# Reading a nanobody interface, mutation by mutation

The target is a DUF3467 domain-containing protein from Spirochaetota: MKLHSIDQIVKKDIPLQYRNEYSAVGDIELSQGEKSRIPIVFSVEMEPSGNLKINVKVLERISYPLLPVIRALKEEIKQLQHEGKLL

The starting binder is a nanobody: QVQLVESGGGLVQAGGSLRLSCAASGSTFSTNIMGWYRQAPGKQRDFLAVINSGGSTLYADSVKGRFTISRDNAKNTAYLQMNSLKVEDTAVYYCAAFSIYDPVFDYWGQGTQVTVSS

A model of the two together, with the target as the first chain:
Amino acid sequence: MKLHSIDQIVKKDIPLQYRNEYSAVGDIELSQGEKSRIPIVFSVEMEPSGNLKINVKVLERISYPLLPVIRALKEEIKQLQHEGKLL
Amino acid sequence: QVQLVESGGGLVQAGGSLRLSCAASGSTFSTNIMGWYRQAPGKQRDFLAVINSGGSTLYADSVKGRFTISRDNAKNTAYLQMNSLKVEDTAVYYCAAFSIYDPVFDYWGQGTQVTVSS
Repeated sequence: MKLHSIDQIVKKDIPLQYRNEYSAVGDIELSQGEKSRIPIVFSVEMEPSGNLKINVKVLERISYPLLPVIRALKEEIKQLQHEGKLL
Repeated sequence: QVQLVESGGGLVQAGGSLRLSCAASGSTFSTNIMGWYRQAPGKQRDFLAVINSGGSTLYADSVKGRFTISRDNAKNTAYLQMNSLKVEDTAVYYCAAFSIYDPVFDYWGQGTQVTVSS
């Protein structure tokens, strides 16, 4: 499994300054060489410690174990936040 | 607890339109995200669309351009406008409410049958 990108990121306007919610599409390559565009929703919350709390929900059934997919998505979301690309 | 009640299903000829409604009631930590799914006989349940409380939408490729999800936040109700219906759209359509803050709790309606005849 390889995560290529998280595309079509749309930010939800909410009144909370420390937490943002998004919908997006994960562009993922599964172990059988199958490419899949997976609808996701996620949140990014900045804790007082400076650590990020990220929750991700995959909205479509996939033919691959979910935990590695969620872990890869969280890692990419952390990187996008660090780069200022989750506006 | 959240309760979801779908309505608006029925029999329609190919090329026709239907509008589904999903009324959400009760308190919930996750009514911010509403979704539609469908399940044809002998098939897995398929994602169709989601809409967040701010109105942002995401569609499955198979229905993009034909189906439109919307919501009325004052009524806590989601809608699915289905146009240009095809026989392969025949399925039980389910409304869902999601929480990204508590992944254990997803709420589902009982479903409404949509049958598209040729």

The site spans target strands that mix charged residues (Arg19, Glu21, Glu45, Lys57) with hydrophobic ones (Val41, Val58). Loops contribute Lys12, Asp13 and Leu59, while Leu66 and Ile70 add helical surface.

Residues are numbered sequentially along each chain, without an antibody scheme, and all mutations are in the binder. Every structure and outcome here is computed, and none has been tested experimentally.

## I33L

Problem: Ile33 in CDR1 rests against target Val41. How does its isomer leucine compare?

Solution: The variant ranks better and becomes the current lead. Leu33 only grazes target Val41, but binder Asn32 and Asn52 gain hydrogen bonds to target Glu21, while binder Ser53 loses one to target Lys12. The different branching may let neighboring loops settle differently.

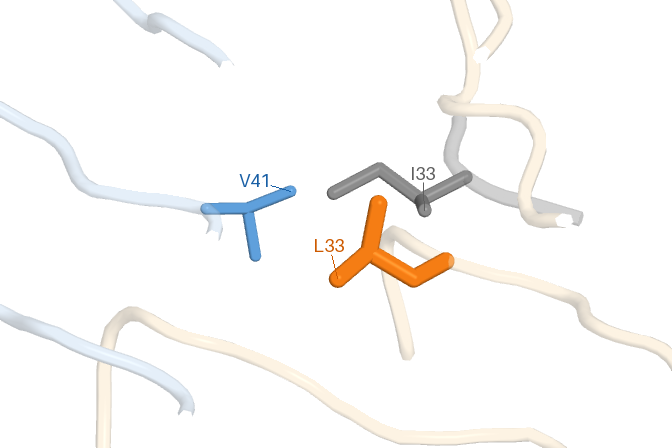
I33L beside target Val41, with the old side chain gray, the new one orange and target residues blue. Here and below, any dashes link polar atoms that lie close in one sampled model; the description keeps to bonds found in a majority of the models.

## L33I/G54L

Problem: Leu33 lightly contacts target Val41, and Gly54 in CDR2 brushes target Asp13. What follows from restoring isoleucine and replacing the glycine with leucine?

Solution: Predicted affinity falls, so the current lead stays. Ile33 packs against target Val41 and Leu54 against target Asp13 and Glu21, but the recently gained hydrogen bonds to Glu21 disappear. Hydrocarbon beside acidic groups may be a poor substitute.

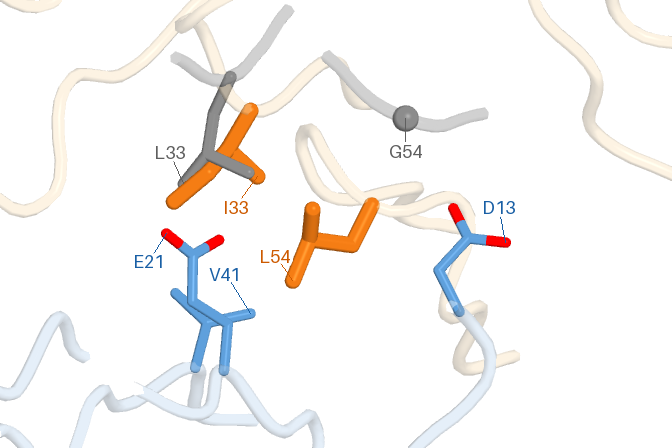
L33I/G54L with target Asp13, Glu21 and Val41.

## F98S/D106N

Problem: In CDR3, Phe98 lies against target Lys57, and Asp106 forms a salt bridge with it. What do serine and asparagine do here?

Solution: The predicted gain is large, making this the current lead. Asn106 has no stable contact, but Ser98 and the backbone of binder Ser99 hydrogen-bond to target Lys57, which binder Leu33 now touches. Removing the ring may give the lysine room, although neither mutation can be credited alone.

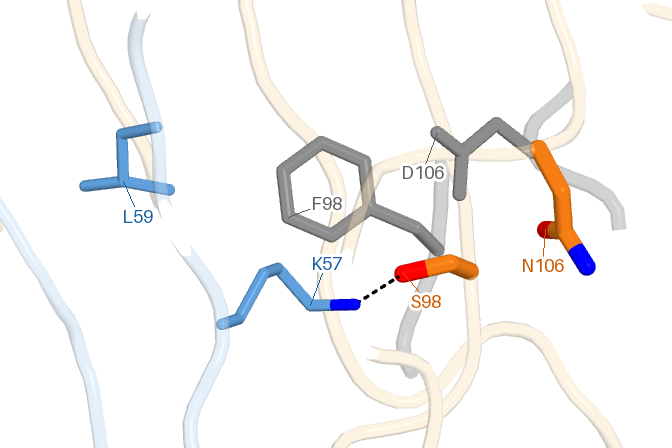
F98S/D106N with target Lys57 and Leu59.

## F105D

Problem: Phe105 in CDR3 packs against target Lys57 and Leu59. How does a negatively charged aspartate fare?

Solution: It ranks far worse and is dropped. Asp105 makes a backbone hydrogen bond to target Lys57, while binder Ser98 and Ser99 lose their bonds to that lysine. An opposite charge apparently cannot replace the ring's packing.

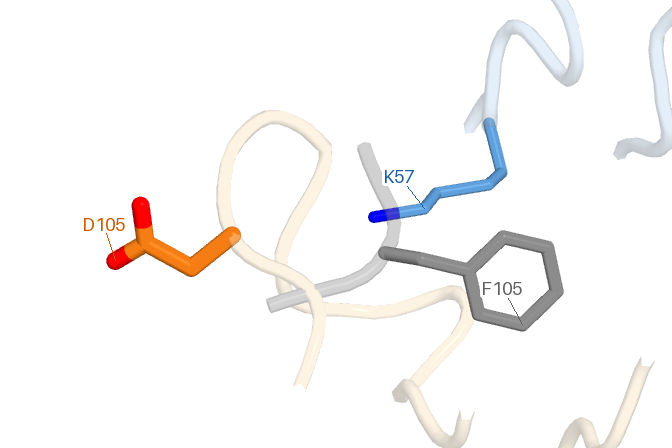
F105D with target Lys57, the old binder overlaid on the new pose.

## S56Y/F105H

Problem: Ser56 in CDR2 touches target Lys12 and hydrogen-bonds to the backbone of target Asp13, while Phe105 covers target Lys57 and Leu59. What happens with tyrosine and histidine?

Solution: The predicted effect is strongly negative, and both are discarded. The binder cannot be placed reliably, so its contacts are unknown. Crowding at 56 or a more polar ring at 105 could contribute.

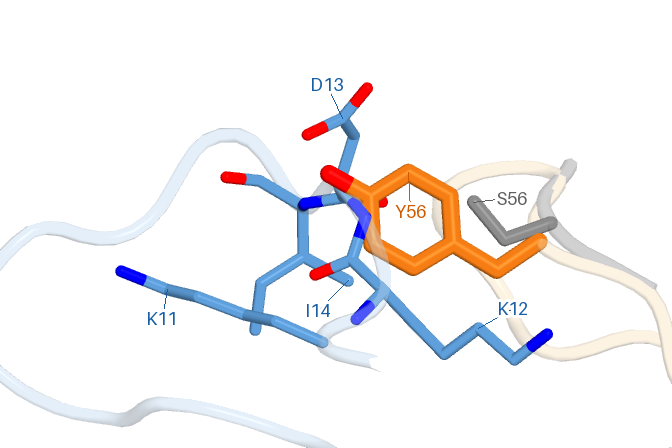
S56Y overlaid on the earlier pose, with target Lys11, Lys12, Asp13 and Ile14.

## S98Y/D102Y

Problem: Ser98 and the backbone of Asp102, both in CDR3, hydrogen-bond to target Lys57. What if both become tyrosine?

Solution: Predicted affinity falls steeply, and the current lead stands. Tyr98 meets target Lys57 and Leu59, Tyr102 finds no lasting partner, and the pose shifts. Binder Leu33 and Ser99 lose their Lys57 contacts, suggesting that added bulk disturbs the fit.

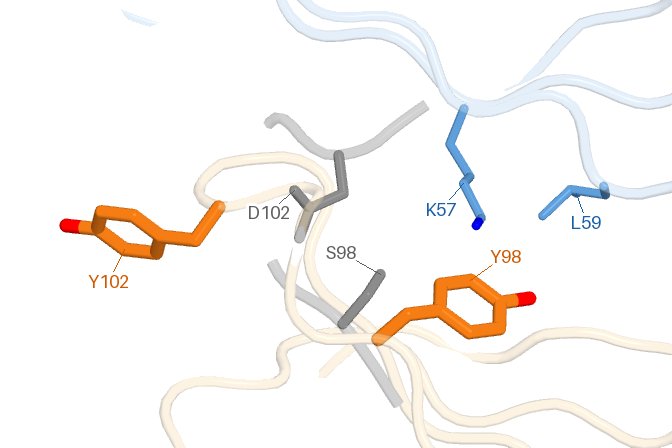
S98Y/D102Y with target Lys57 and Leu59.

## D102S/V104T

Problem: Asp102 and Val104 in CDR3 both make backbone hydrogen bonds to target Lys57. How do serine and threonine compare?

Solution: The ranking is essentially unchanged, and neither is adopted. Ser102 keeps its backbone bond, while Thr104 skims target Lys57, Val58 and Leu66. Position 102 probably tolerates serine because its contact uses the main chain.

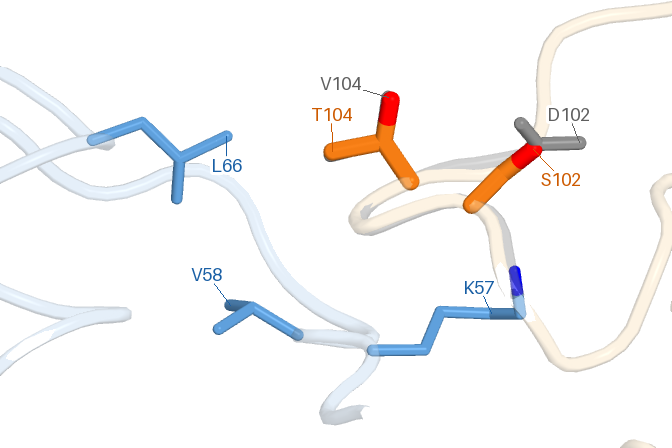
D102S/V104T with target Lys57, Val58 and Leu66.

## S98I

Problem: Ser98 hydrogen-bonds to target Lys57. What is the effect of nonpolar isoleucine?

Solution: Predicted affinity holds about level, and serine stays. Ile98 packs against the lysine, and binder Ser99 loses its backbone bond, while binder Ile100 gains contact with target Val41, Phe42 and Ser43. New packing may offset the lost hydrogen bonds.

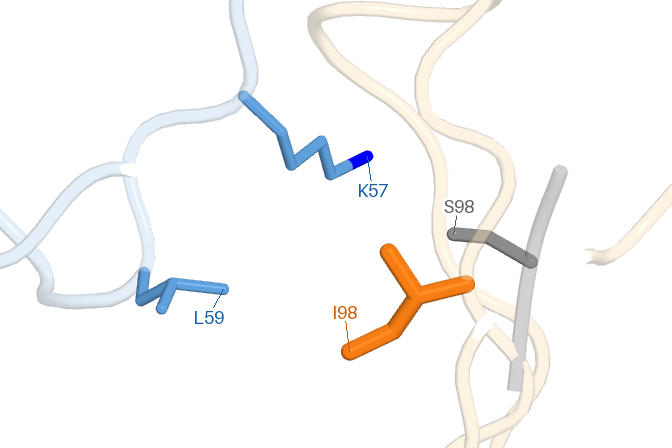
S98I with target Lys57 and Leu59.

## P103I

Problem: Pro103 in CDR3 shares a backbone-to-backbone hydrogen bond with target Val58 and sits against target Leu66 and Ile70. What does isoleucine do there?

Solution: A large predicted loss rules it out. No dependable pose emerges, but proline's ring may be holding the loop in a shape that suits the target strand.

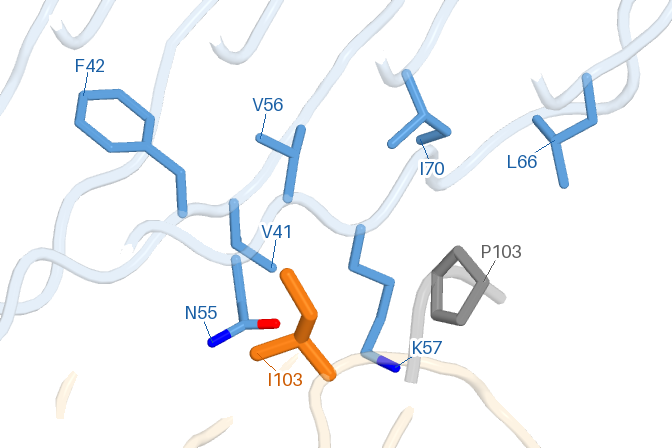
P103I overlaid on the earlier pose, with target residues including Val56, Lys57, Leu66 and Ile70.

## S98R/D102S

Problem: Ser98 and the Asp102 backbone each bond to target Lys57. How does arginine at 98 fare with serine at 102?

Solution: The pair ranks far worse and is set aside, its placement uncertain. Since D102S is tolerated alongside V104T, suspicion falls on arginine, a long, positive side chain beside a lysine.

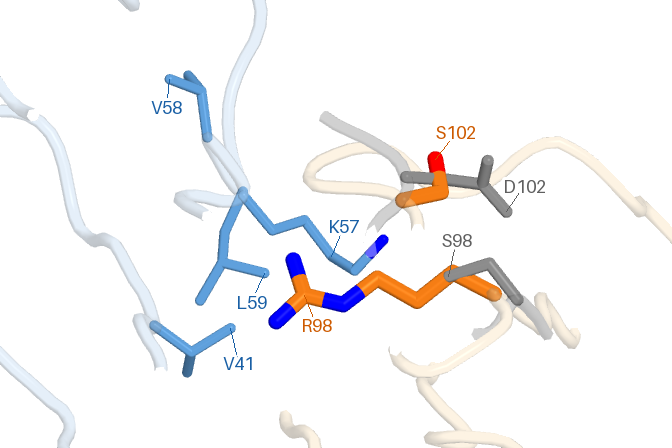
S98R/D102S overlaid on the earlier pose, with target Val41, Lys57, Val58 and Leu59.

## S56R/S98M

Problem: Ser56 contacts target Lys12 and Asp13, and Ser98 bonds to target Lys57. What if they lengthen to arginine and methionine?

Solution: Predicted affinity drops sharply, so both serines remain. There is no trustworthy pose to explain why. Either longer chain might crowd the interface, and arginine might repel target Lys12.

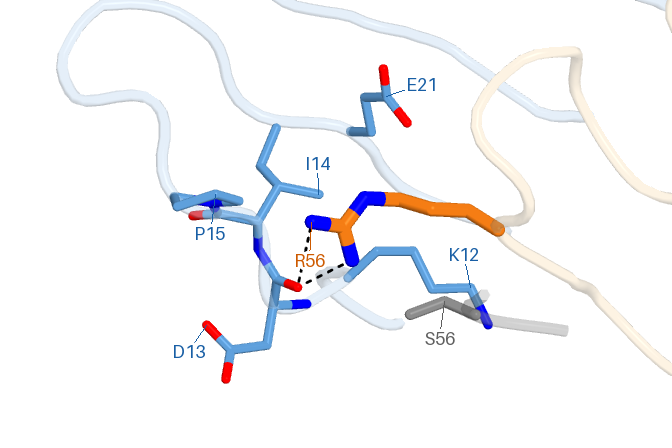
S56R with target Lys12, Asp13, Ile14, Pro15 and Glu21.

## Y101P

Problem: Tyr101 in CDR3 hydrogen-bonds to target Arg19 and Glu45 and lies against target Glu45, Lys53 and Asn55. What does proline change?

Solution: The predicted effect is negative, and tyrosine is retained. Pro101 makes only glancing contact with target Asn55, probably because it lacks the reach and the hydroxyl to engage this polar patch.

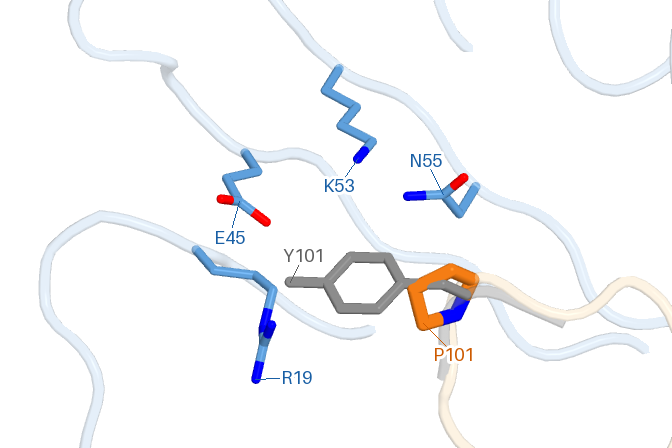
Y101P with target Arg19, Glu45, Lys53 and Asn55.

## S98W/V104E

Problem: Ser98 and the Val104 backbone hydrogen-bond to target Lys57. How do tryptophan and glutamate perform?

Solution: The variant ranks far below the current lead and is dropped. Its binding geometry is unresolved. A bulky ring at 98 or a charge near target Leu66 could be responsible.

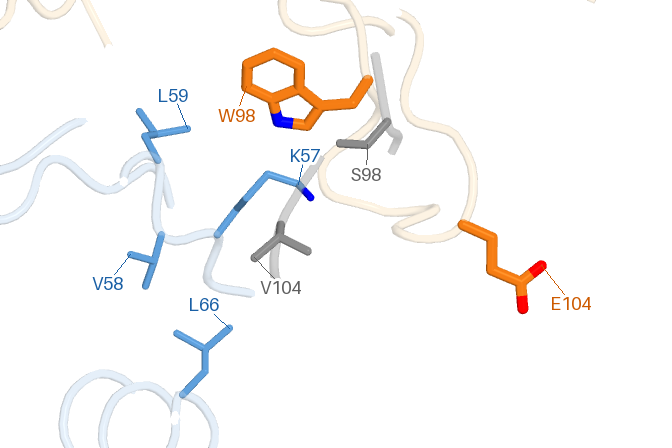
S98W/V104E with target Lys57, Val58, Leu59 and Leu66.

## F105L

Problem: Phe105 rests on target Lys57 and Leu59. What happens with leucine, which is hydrophobic but not aromatic?

Solution: The predicted loss is large, and phenylalanine stays. No reliable pose is found. Hydrophobicity alone seems insufficient, which points to the ring's broad, flat shape.

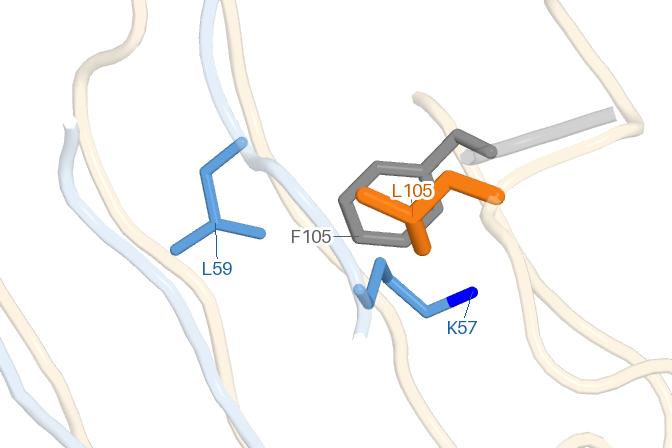
F105L overlaid on the earlier pose, with target Lys57 and Leu59.

## F105Q

Problem: How does neutral, polar glutamine compare with Phe105, which packs against target Lys57 and Leu59?

Solution: It ranks worse and is not kept. Gln105 makes a backbone hydrogen bond to target Lys57, but binder Ser98 and Ser99 lose their bonds there, and binder Tyr101 loses its bond to target Glu45. The missing ring is again the likely cause, though the contacts do not explain why glutamine costs less than leucine.

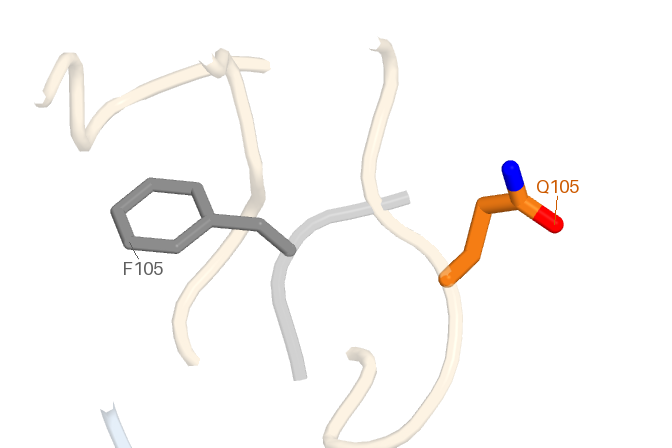
F105Q, with the old binder overlaid on the new pose.

## L33N/Y101W

Problem: Leu33 touches target Lys57, while Tyr101 bonds to target Arg19 and Glu45. What do asparagine and tryptophan bring?

Solution: Predicted affinity falls a long way, and neither is carried forward. The pose is too uncertain to interpret. Asparagine offers less nonpolar surface and tryptophan lacks tyrosine's hydroxyl, so either may contribute.

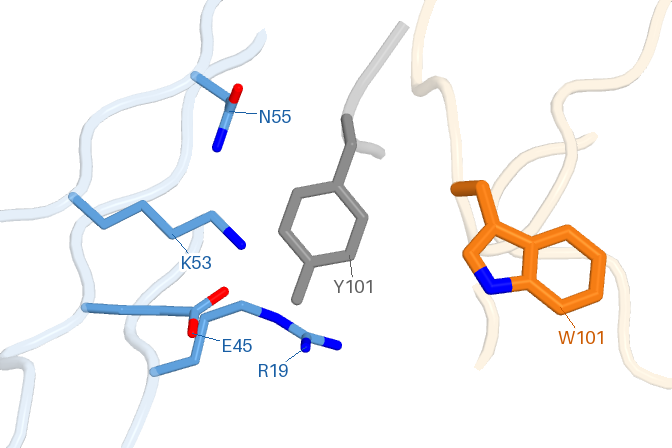
Y101W overlaid on the earlier pose, with target Arg19, Glu45, Lys53 and Asn55.

## N32Y

Problem: Asn32 in CDR1 has no persistent target contact in the current lead. What does tyrosine do in its place?

Solution: The predicted effect is positive, and this variant becomes the current lead. Tyr32 also lacks a stable contact, while binder Ile100 leaves target Glu21 and binder Val104 loses its backbone bond to target Lys57. These contacts do not explain the gain.

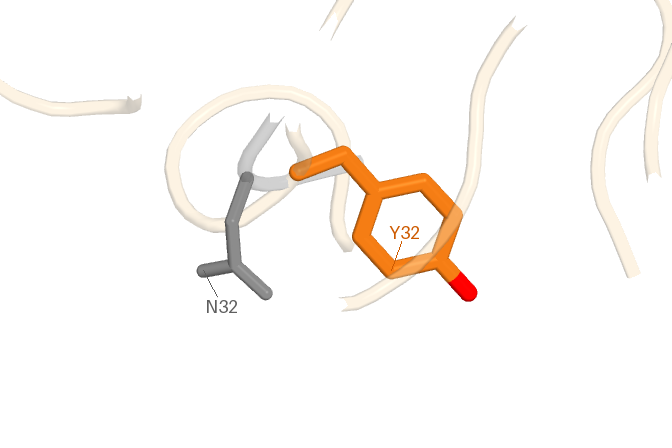
A close-up of N32Y.

## S99D/P103L

Problem: In CDR3, the Ser99 backbone bonds to target Lys57, and Pro103 engages target Val58, Leu66 and Ile70. How do aspartate and leucine compare?

Solution: They rank far worse and are discarded. Both positions keep their contacts, and binder Ile100 loses its packing against target Arg19, which hardly explains so large a change. Losing proline's rigidity or adding a charge may matter.

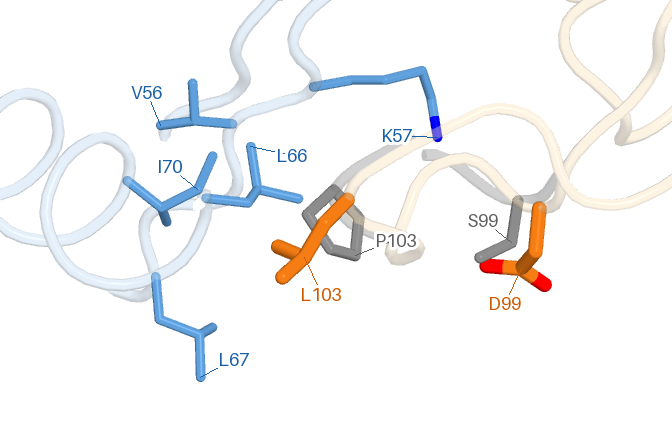
S99D/P103L with target Val56, Lys57, Leu66, Leu67 and Ile70.

## N32Y/I33L/F98S/D106N

The best design carries these four mutations and ranks far better than the start, with a confidently predicted interface.

Its sequence is: QVQLVESGGGLVQAGGSLRLSCAASGSTFSTYLMGWYRQAPGKQRDFLAVINSGGSTLYADSVKGRFTISRDNAKNTAYLQMNSLKVEDTAVYYCAASSIYDPVFNYWGQGTQVTVSS

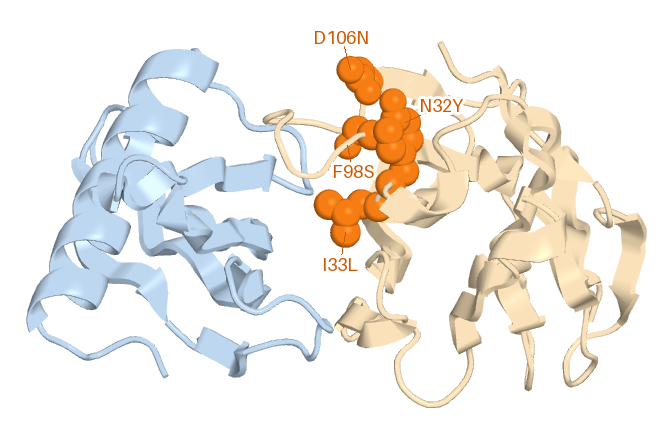
The whole complex, with the target pale blue, the binder pale orange and the N32Y/I33L/F98S/D106N side chains as orange spheres.

## What this target wants

The predictions favor a CDR3 that gathers around target Lys57, with hydrogen bonds from binder Ser98 and the backbone at 99 and 102, and packing from binder Phe105 and CDR1's Leu33. Serine or isoleucine suits binder position 98, and the salt bridge from 106 is dispensable when Phe98 also becomes serine.

They also favor three CDR3 side chains: phenylalanine at 105 against target Lys57 and Leu59, proline at 103 beside target Val58, Leu66 and Ile70, and tyrosine at 101 reaching target Arg19 and Glu45. Binder Tyr37 and Phe47 add framework contacts with target Leu59, while binder Asn52 and Ser56 supply small polar groups for target Glu21 and Asp13. Tyrosine is preferred at binder position 32, for unclear reasons.

The predictions argue against replacing binder Tyr101, Pro103 or Phe105. Aromatic or long side chains at 98 and bulky ones at 54 or 56 also look unfavorable, although that evidence comes only from paired mutations.